The target is an HPt domain-containing protein from Croceibacter atlanticus, and the sequence used here may be just one domain of it. The site is a largely helical surface, with hydrophobic side chains lying among polar and charged ones. The binder is a nanobody of 113 residues. All structures and binding outcomes here are computed, not measured.

Target sequence: MYNLNDIKDIANGDQEFLRTLIKTFIVEVPPDANGLSEAVENGNAALAYQYAHKLKPNLKSFGLNLDFEIGVIENWSERKTEQENAAKASLAISSTIHKVIKSLREDYSL

Starting nanobody: QVQLQESGGGLVQPGGSLRLSCAASGTLANIWIIGWYRQAPGKERELVASISSGGLPYYAESVEGRFTISRDNVKNTLYLQMNSLKPEDTAMYYCRDFSRKSWGQGTQVTVSS

The two are predicted to dock like this:
């Protein structure tokens, strides 16, 4: 469900740093995902854009294939999509993040 | 793209201190992981320290306890406070946005008696 090739390239063979990058994702991404979900629920497209934009490089670095869903959120702030579609995208993002974190914790004993 | 500019390097005696700065052209608070690498003559670049947007630091074992990384999101500046410097700390120090694989230009630190 995830791909760590980019993260492993960043760590460049330093296993302690690799584990630190994974821990940082596990600790810091869920609050941002929660912020995104709340912004979408509240109809706050500008704030949702900020959270989506902040999450994008993290999700991409872990190979989560969420570029479409992030794009839906970003387009909502430009009024190119409806709030209902942003809500579906936000749910998909949160669900994927929870599954990936569970797998990362198991795979790396975190 | 965020542009990074290092400064604060110099010549210092063993046991001395230096503070490196890395100025970011964009909003530092939006950079997930930023930090410092160094490269000594004839060696590969090595990680020195990193810090997340949430303030979680990481240090290489060779510098832990001697170096402190911090970020000032108001000034959009990353800092590396280097204490108890040793000759083996001599290197070109680079600032890096780890999320975008961006590098700074580097600042030279030389520790010599």
């Amino acid at each position: 469900m995830y791909n760590l090739n980019d993260i492993k390239d960043i760590a460049n063979g330093d296993q302690e740093f690799l584990r630190t990058l994974i821990k940082t994702f596990i600790v810091e991404v869920p609050p941002d995902a929660n912020g995104l979900s709340e912004a979408v629920e509240n109809g706050n497209a500008a704030l949702a854009y900020q959270y989506a934009h902040k999450l994008k490089p993290n999700l991409k670095s872990f190979g989560l294939n969420l570029d479409f869903e992030i794009g839906v959120i970003e387009n909502w702030s430009e009024r190119k999509t409806e709030q209902e579609n942003a809500a579906k995208a936000s749910l998909a993002i949160s669900s994927t993040i929870h599954k990936v974190i569970k797998s990362l914790r198991e795979d790396y004993s975190l | 793209q965020v542009q990074l500019q290092e400064s604060g390097g110099g010549l210092v005696q063993p046991g001395g201190s230096l503070r490196l700065s890395c100025a970011a052209s964009g909003t530092l608070a939006n950079i997930w992981i930023i930090g410092w690498y160094r490269q000594a003559p004839g060696k590969e670049r090595e990680l020195v320290a990193s810090i997340s947007s949430g303030g979680l630091p990481y240090y290489a074992e060779s510098v832990e306890g001697r170096f402190t990384i911090s970020r000032d999101n108001v000034k959009n500046t990353l800092y590396l406070q280097m204490n108890s410097l040793k000759p083996e700390d001599t290197a070109m120090y680079y600032c890096r946005d780890f999320s975008r694989k961006s590098w700074g230009q580097g600042t030279q630190v030389t520790v010599s008696s």

Residues are numbered sequentially along each chain, without an antibody numbering scheme. In the starting model, the nanobody's Leu47, Ser50, Tyr58 and Phe98 gather around the target's Phe17. CDR1 lies against the area around the target's Leu21 and Thr24, and CDR2 forms hydrogen bonds to its Glu28. Every mutation is made in the nanobody, and each mutant is built from and compared with the current lead, which at first is the starting design.

Does Asn30Asp compromise recognition of the target? No, predicted recognition is about the same, and the lead keeps Asn30. This CDR1 asparagine has no steady contact with the target, and aspartate only grazes the target's His53. The position is probably too peripheral for the added negative charge to matter much.

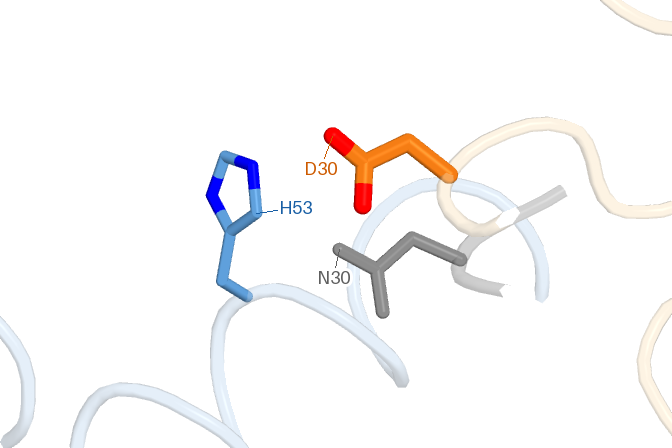
Asn30Asp is shown near the target's His53, with the old side chain in gray, the new one in orange and target residues in blue, as in all the close-ups. In every panel, a dashed line is a polar contact in that particular model; the text goes by what most predictions agree on, which may be fewer bonds.

Does Leu56His leave binding unchanged? Yes, predicted binding is essentially unchanged, so Leu56 stays. In CDR2, leucine rests against the target's Glu28. Histidine keeps that contact and adds a hydrogen bond to the same glutamate. A new hydrogen bond need not be a net gain, perhaps because both partners must give up bonds to water to form it.

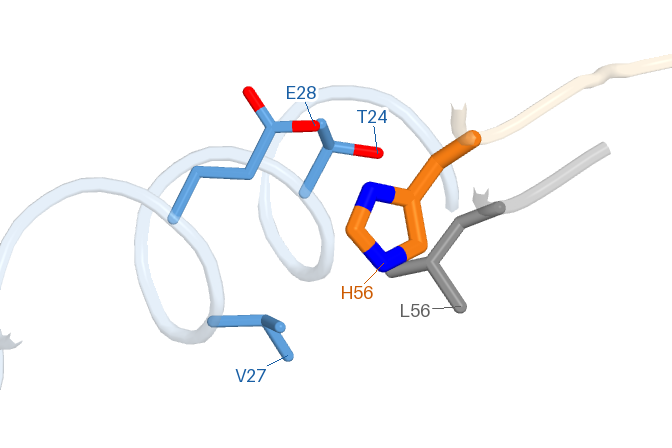
Leu56His is shown with the target's Thr24, Val27 and Glu28.

Is the Ser50Asp mutant worse at binding than the current lead? Yes, it is predicted to be far worse, and it is dropped. Ser50 of CDR2 sits against the target's Phe17, whereas the mutant cannot be placed on the target with confidence. There are no reliable new contacts to read, but a larger, charged group is likely a poor fit beside a hydrophobic ring.

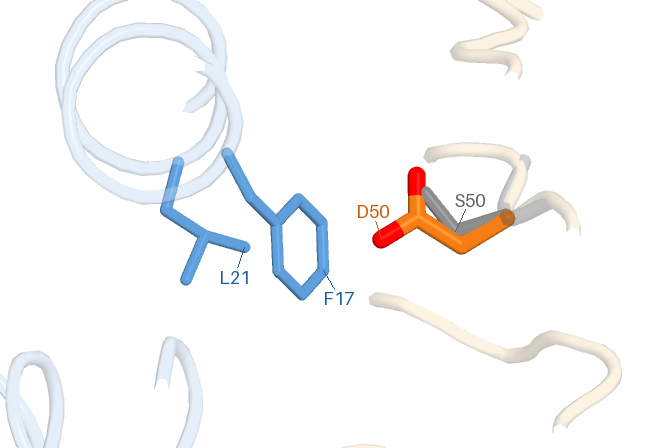
Ser50Asp is shown with the target's Phe17 and Leu21, with the mutant laid onto the earlier design's pose.

Does Trp32Leu compromise recognition? No, predicted recognition improves, and this mutant becomes the current lead. The CDR1 tryptophan touches the target's Ile7, Thr24, Phe25, Asn58 and Phe62, while leucine keeps only Thr24 and Asn58. Elsewhere, the nanobody's Asn30 now meets the target's Lys54, and its Ser53 gains backbone and side-chain hydrogen bonds to Glu28. The smaller residue may let the neighboring loops settle more closely, repaying the contacts it gives up.

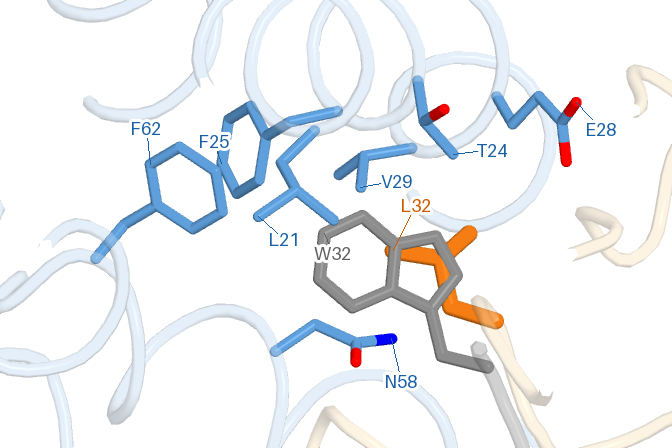
Trp32Leu is shown among target residues including Thr24, Phe25, Asn58 and Phe62.

Does Ser52Asp leave binding unchanged? No, predicted binding falls sharply, and Ser52 is retained. This CDR2 serine forms a hydrogen bond to the target's Glu28, and with aspartate the model finds no dependable binding arrangement. A plausible reading is that a small hydroxyl suits this spot, whereas aspartate is bigger and brings one negative charge up to another.

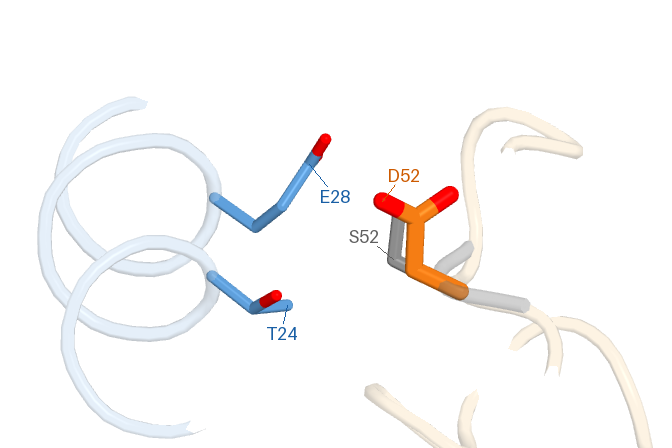
Ser52Asp is shown with the target's Thr24 and Glu28.

Is the Ser99Gly mutant a weaker binder than the current lead? No, the two are predicted to be about equivalent, and the lead is unchanged. Ser99 in CDR3 makes a hydrogen bond to the target's Asn58. Glycine loses it and only brushes the target's Pro57 and Ser61, which suggests that this bond contributes little.

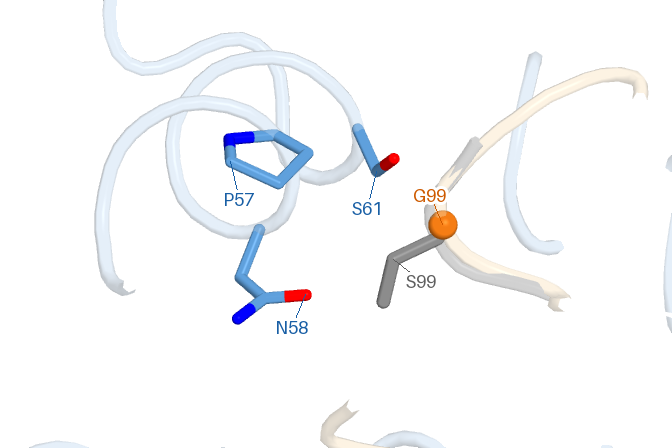
Ser99Gly is shown with the target's Pro57, Asn58 and Ser61.

Does Ser52Thr compromise recognition? Yes, predicted recognition is severely compromised, and the mutation is discarded. Threonine also has a hydroxyl, yet it loses serine's hydrogen bond to the target's Glu28 and rests against Thr24. The nanobody's Leu32 gains contact with Glu28, but Ser53 loses its backbone bond to that residue and Tyr58 leaves the target's Thr20. One extra methyl group seems enough to disturb the fit of CDR2.

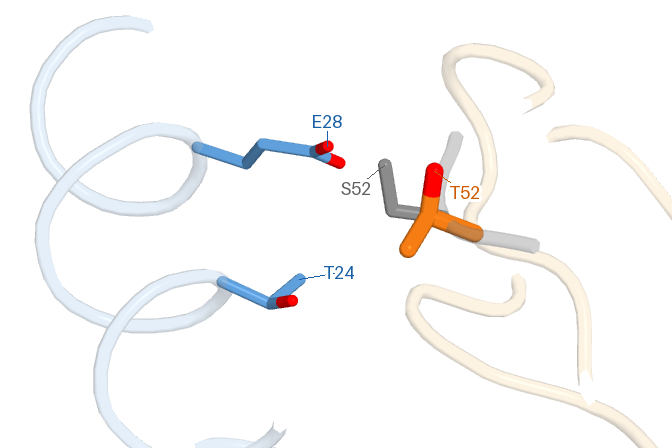
Ser52Thr is shown with the target's Thr24 and Glu28.

Does Ser99Ile leave binding unchanged? No, predicted binding goes up, and this mutant takes over as the current lead. Isoleucine trades the hydrogen bond to the target's Asn58 for close contact with Pro57 and Ser61. The gain comes even though the nanobody's Ile33 loses touch with the target's Thr24, and its framework Tyr37 loses a hydrogen bond to the backbone of Ile10. Covering the proline ring and its surroundings with a hydrophobic side chain probably outweighs these losses.

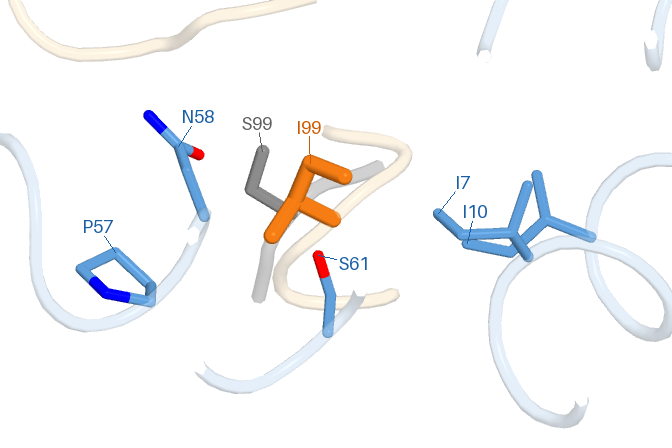
Ser99Ile is shown with the target's Ile7, Ile10, Pro57, Asn58 and Ser61.

Is the Ser52Gln mutant worse at binding than the current lead? Yes, it is predicted to be much worse, so serine stays. In this lead, Ser52 touches the target's Thr24 and bonds to Glu28. Glutamine keeps both interactions and adds a hydrogen bond to Thr24, which looks attractive in isolation. As with threonine, however, the nanobody's Leu32 comes against Glu28 and Ser53 loses its backbone bond to it. The longer side chain apparently makes its own bonds at the expense of the loop's fit.

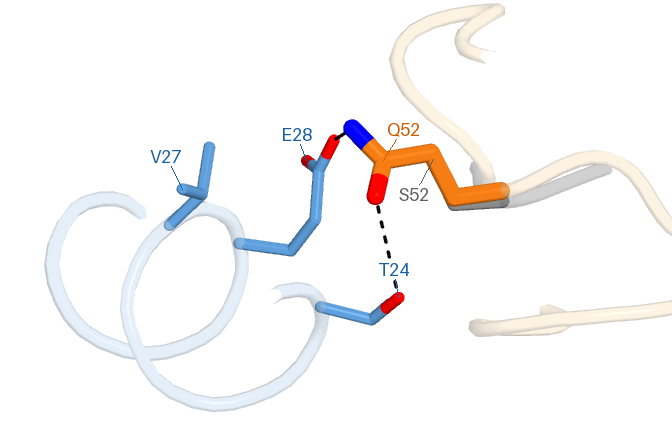
Ser52Gln is shown with the target's Thr24, Val27 and Glu28.

Does Ile99Pro compromise recognition? Yes, the predicted loss is large, and Ile99 is kept. Proline still meets the target's Pro57 but no longer reaches Ser61, while the nanobody's Ile33 regains contact with Thr24. Lost packing alone is an unlikely explanation, since glycine made little contact here and matched serine. Proline also restricts the backbone and removes its amide hydrogen, so it may distort CDR3.

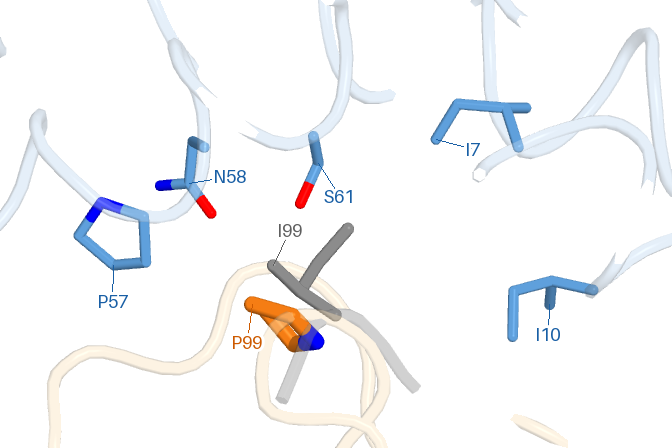
Ile99Pro is shown with the target's Ile7, Ile10, Pro57, Asn58 and Ser61.

Does Ser50Ile leave binding unchanged? No, predicted binding goes down, and the mutation is not kept. Both side chains lie against the target's Phe17, and the nanobody's Ile33 again picks up Thr24, so the contacts show no obvious defect. Taken with the aspartate result, this suggests that there is little room at position 50, even for a hydrophobic group.

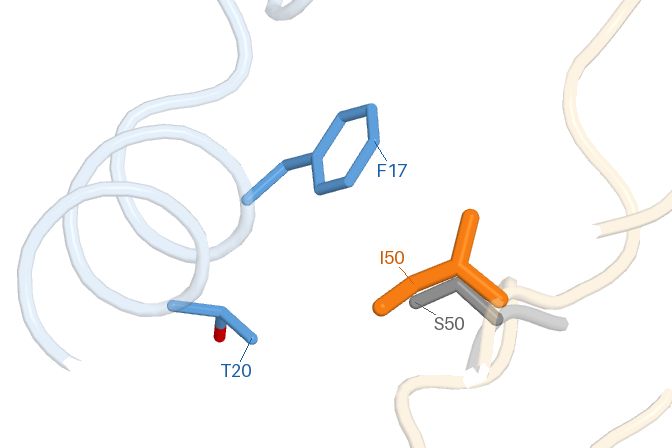
Ser50Ile is shown with the target's Phe17 and Thr20.

Is the Tyr58Ile mutant a weaker binder than the current lead? Yes, it is predicted to be far weaker, and Tyr58 remains. This CDR2 tyrosine spreads across the target's Glu16, Phe17 and Thr20 and forms a hydrogen bond to Asp14 in a loop. Isoleucine retains only Thr20. Both the broad ring and its hydroxyl disappear, so this mutant cannot tell us which matters more.

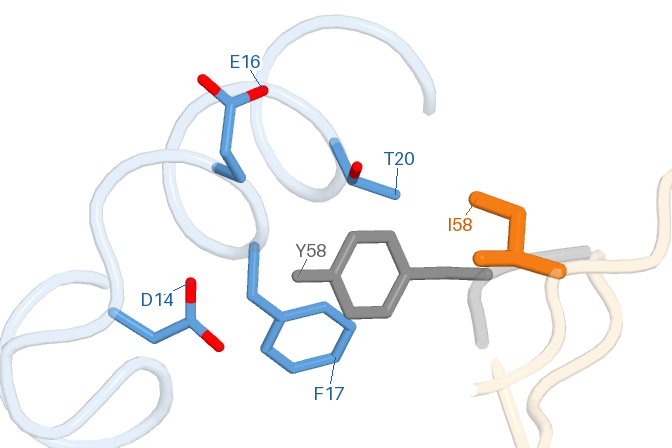
Tyr58Ile is shown with the target's Asp14, Glu16, Phe17 and Thr20.

Does Gly55Tyr compromise recognition? No, predicted recognition is largely unaffected, and the lead keeps glycine. Gly55 in CDR2 makes only glancing contact with the target's Glu28, and tyrosine finds no lasting partner. The ring probably points into solvent, where its size neither helps nor hinders.

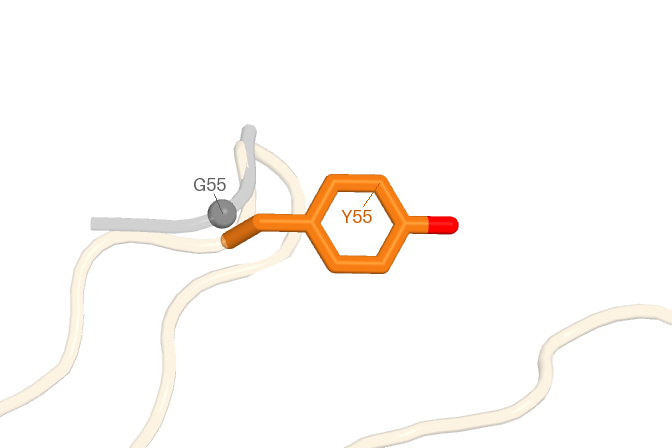
Gly55Tyr is shown with no target residue near enough to be drawn.

Does Arg100Trp leave binding unchanged? No, predicted binding is weaker, so Arg100 stays. The CDR3 arginine only skims the target's Pro57, while tryptophan presses against it. That added contact does not explain the decline. Losing a positive charge near a target with many acidic residues could contribute, as could the bulk of the ring.

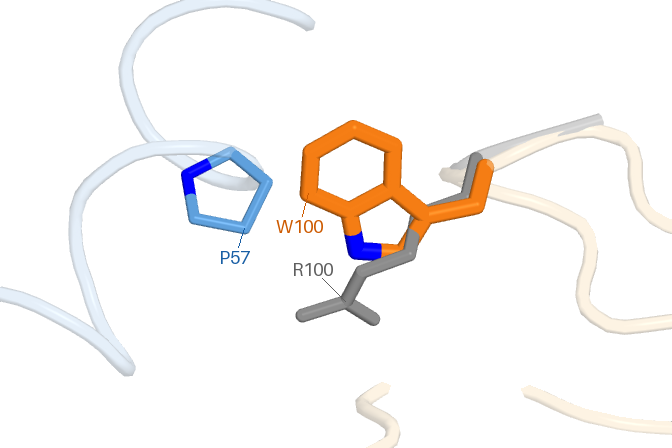
Arg100Trp is shown with the target's Pro57.

Is the Asn30Tyr mutant worse at binding than the current lead? No, it is predicted to be roughly equivalent, and it is not adopted. Asn30 lies against the target's Lys54 in this lead, and tyrosine does the same without reaching a new partner. Together with the earlier aspartate, this points to a tolerant position at the edge of the interface.

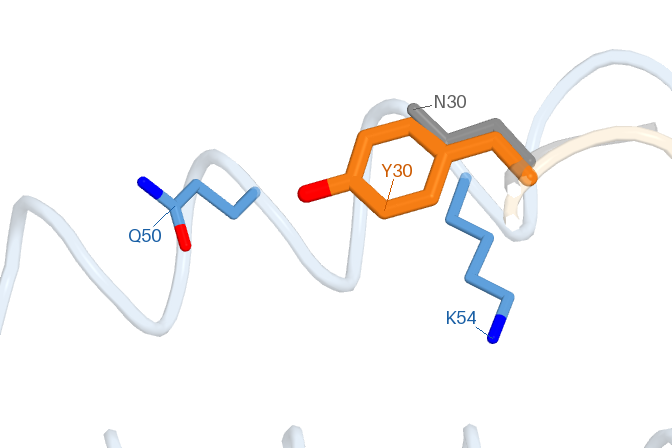
Asn30Tyr is shown with the target's Gln50 and Lys54.

Does Ser52Pro compromise recognition? Yes, predicted recognition suffers badly, and serine is kept again. Proline preserves contact with the target's Thr24 but cannot donate a hydrogen bond to Glu28. Once more the nanobody's Leu32 meets Glu28 and Ser53 loses its backbone bond. Threonine, glutamine and proline all produce this rearrangement, suggesting that serine's small size and hydroxyl together let CDR2 sit closely around the glutamate.

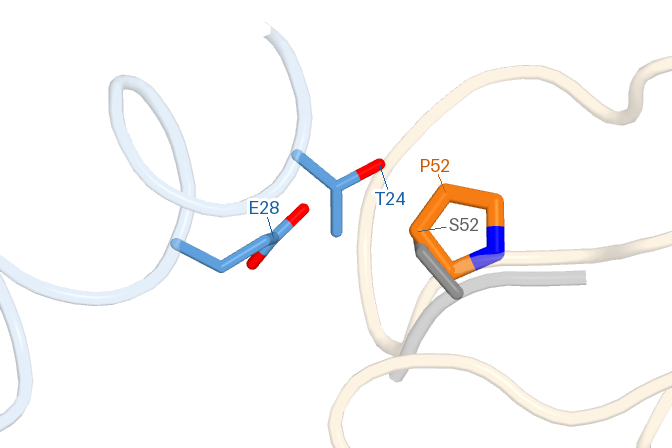
Ser52Pro is shown with the target's Thr24 and Glu28.

Does Ile33Val leave binding unchanged? No, predicted binding rises, and this mutant becomes the current lead. In CDR1, isoleucine touches the target's Phe17 and Leu21, while valine, one methylene smaller, keeps only Leu21. The contacts alone do not account for the gain, though trimming the side chain may ease crowding around Phe17.

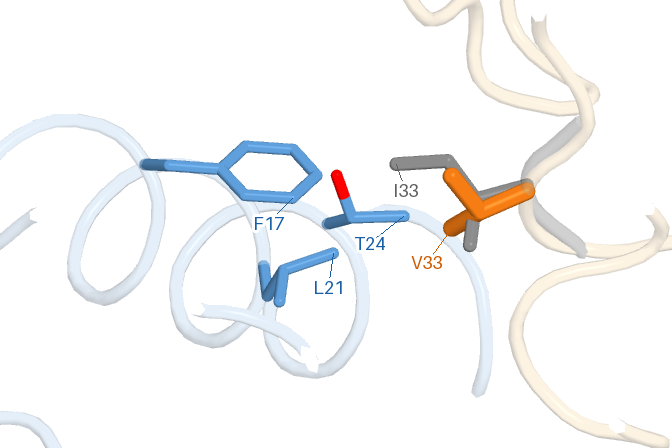
Ile33Val is shown with the target's Phe17, Leu21 and Thr24.

The best design overall carries Trp32Leu, Ile33Val and Ser99Ile. It is predicted to bind far better than the starting nanobody, and its interface is modelled with confidence.

Final nanobody: QVQLQESGGGLVQPGGSLRLSCAASGTLANILVIGWYRQAPGKERELVASISSGGLPYYAESVEGRFTISRDNVKNTLYLQMNSLKPEDTAMYYCRDFIRKSWGQGTQVTVSS

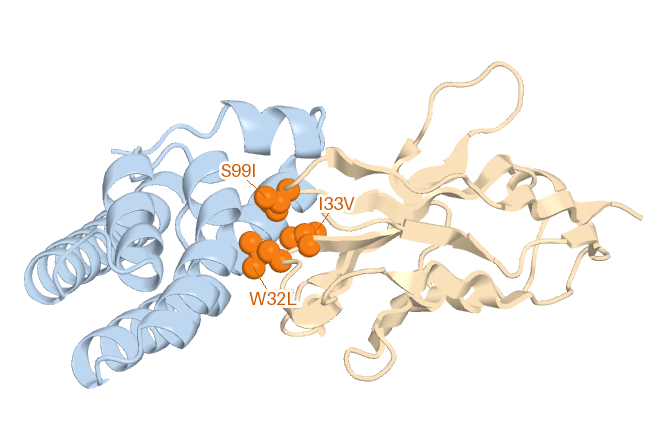
The whole final complex is shown with the target in pale blue, the nanobody in pale orange and the side chains that differ from the start as orange spheres.

For this target, the predictions favor a close fit around Glu28 and Phe17. The target's Glu28 takes hydrogen bonds from the nanobody's Ser52, Ser53 and the backbone of Gly54, and serine is strongly preferred over every replacement tried at 52. The target's Phe17 is best served by a small Ser50 beside it and by Tyr58, which also reaches Asp14. The nanobody's Leu47 and Phe98 contact that ring too, and its Lys101 forms a salt bridge with the target's Asp6, but these positions are untested.

The predictions also favor modest aliphatic side chains in CDR1, with Leu32 against the target's Thr24 and Asn58 and Val33 against Leu21. In CDR3 they favor isoleucine at 99 to cover the target's Pro57 and Ser61. Nanobody positions 30, 55 and 56 tolerate the changes tried without clear benefit. The choices to avoid, by these predictions, are added bulk or negative charge at 50 and 52, proline at 52 or 99, tryptophan at 32 or 100, and giving up the tyrosine at 58.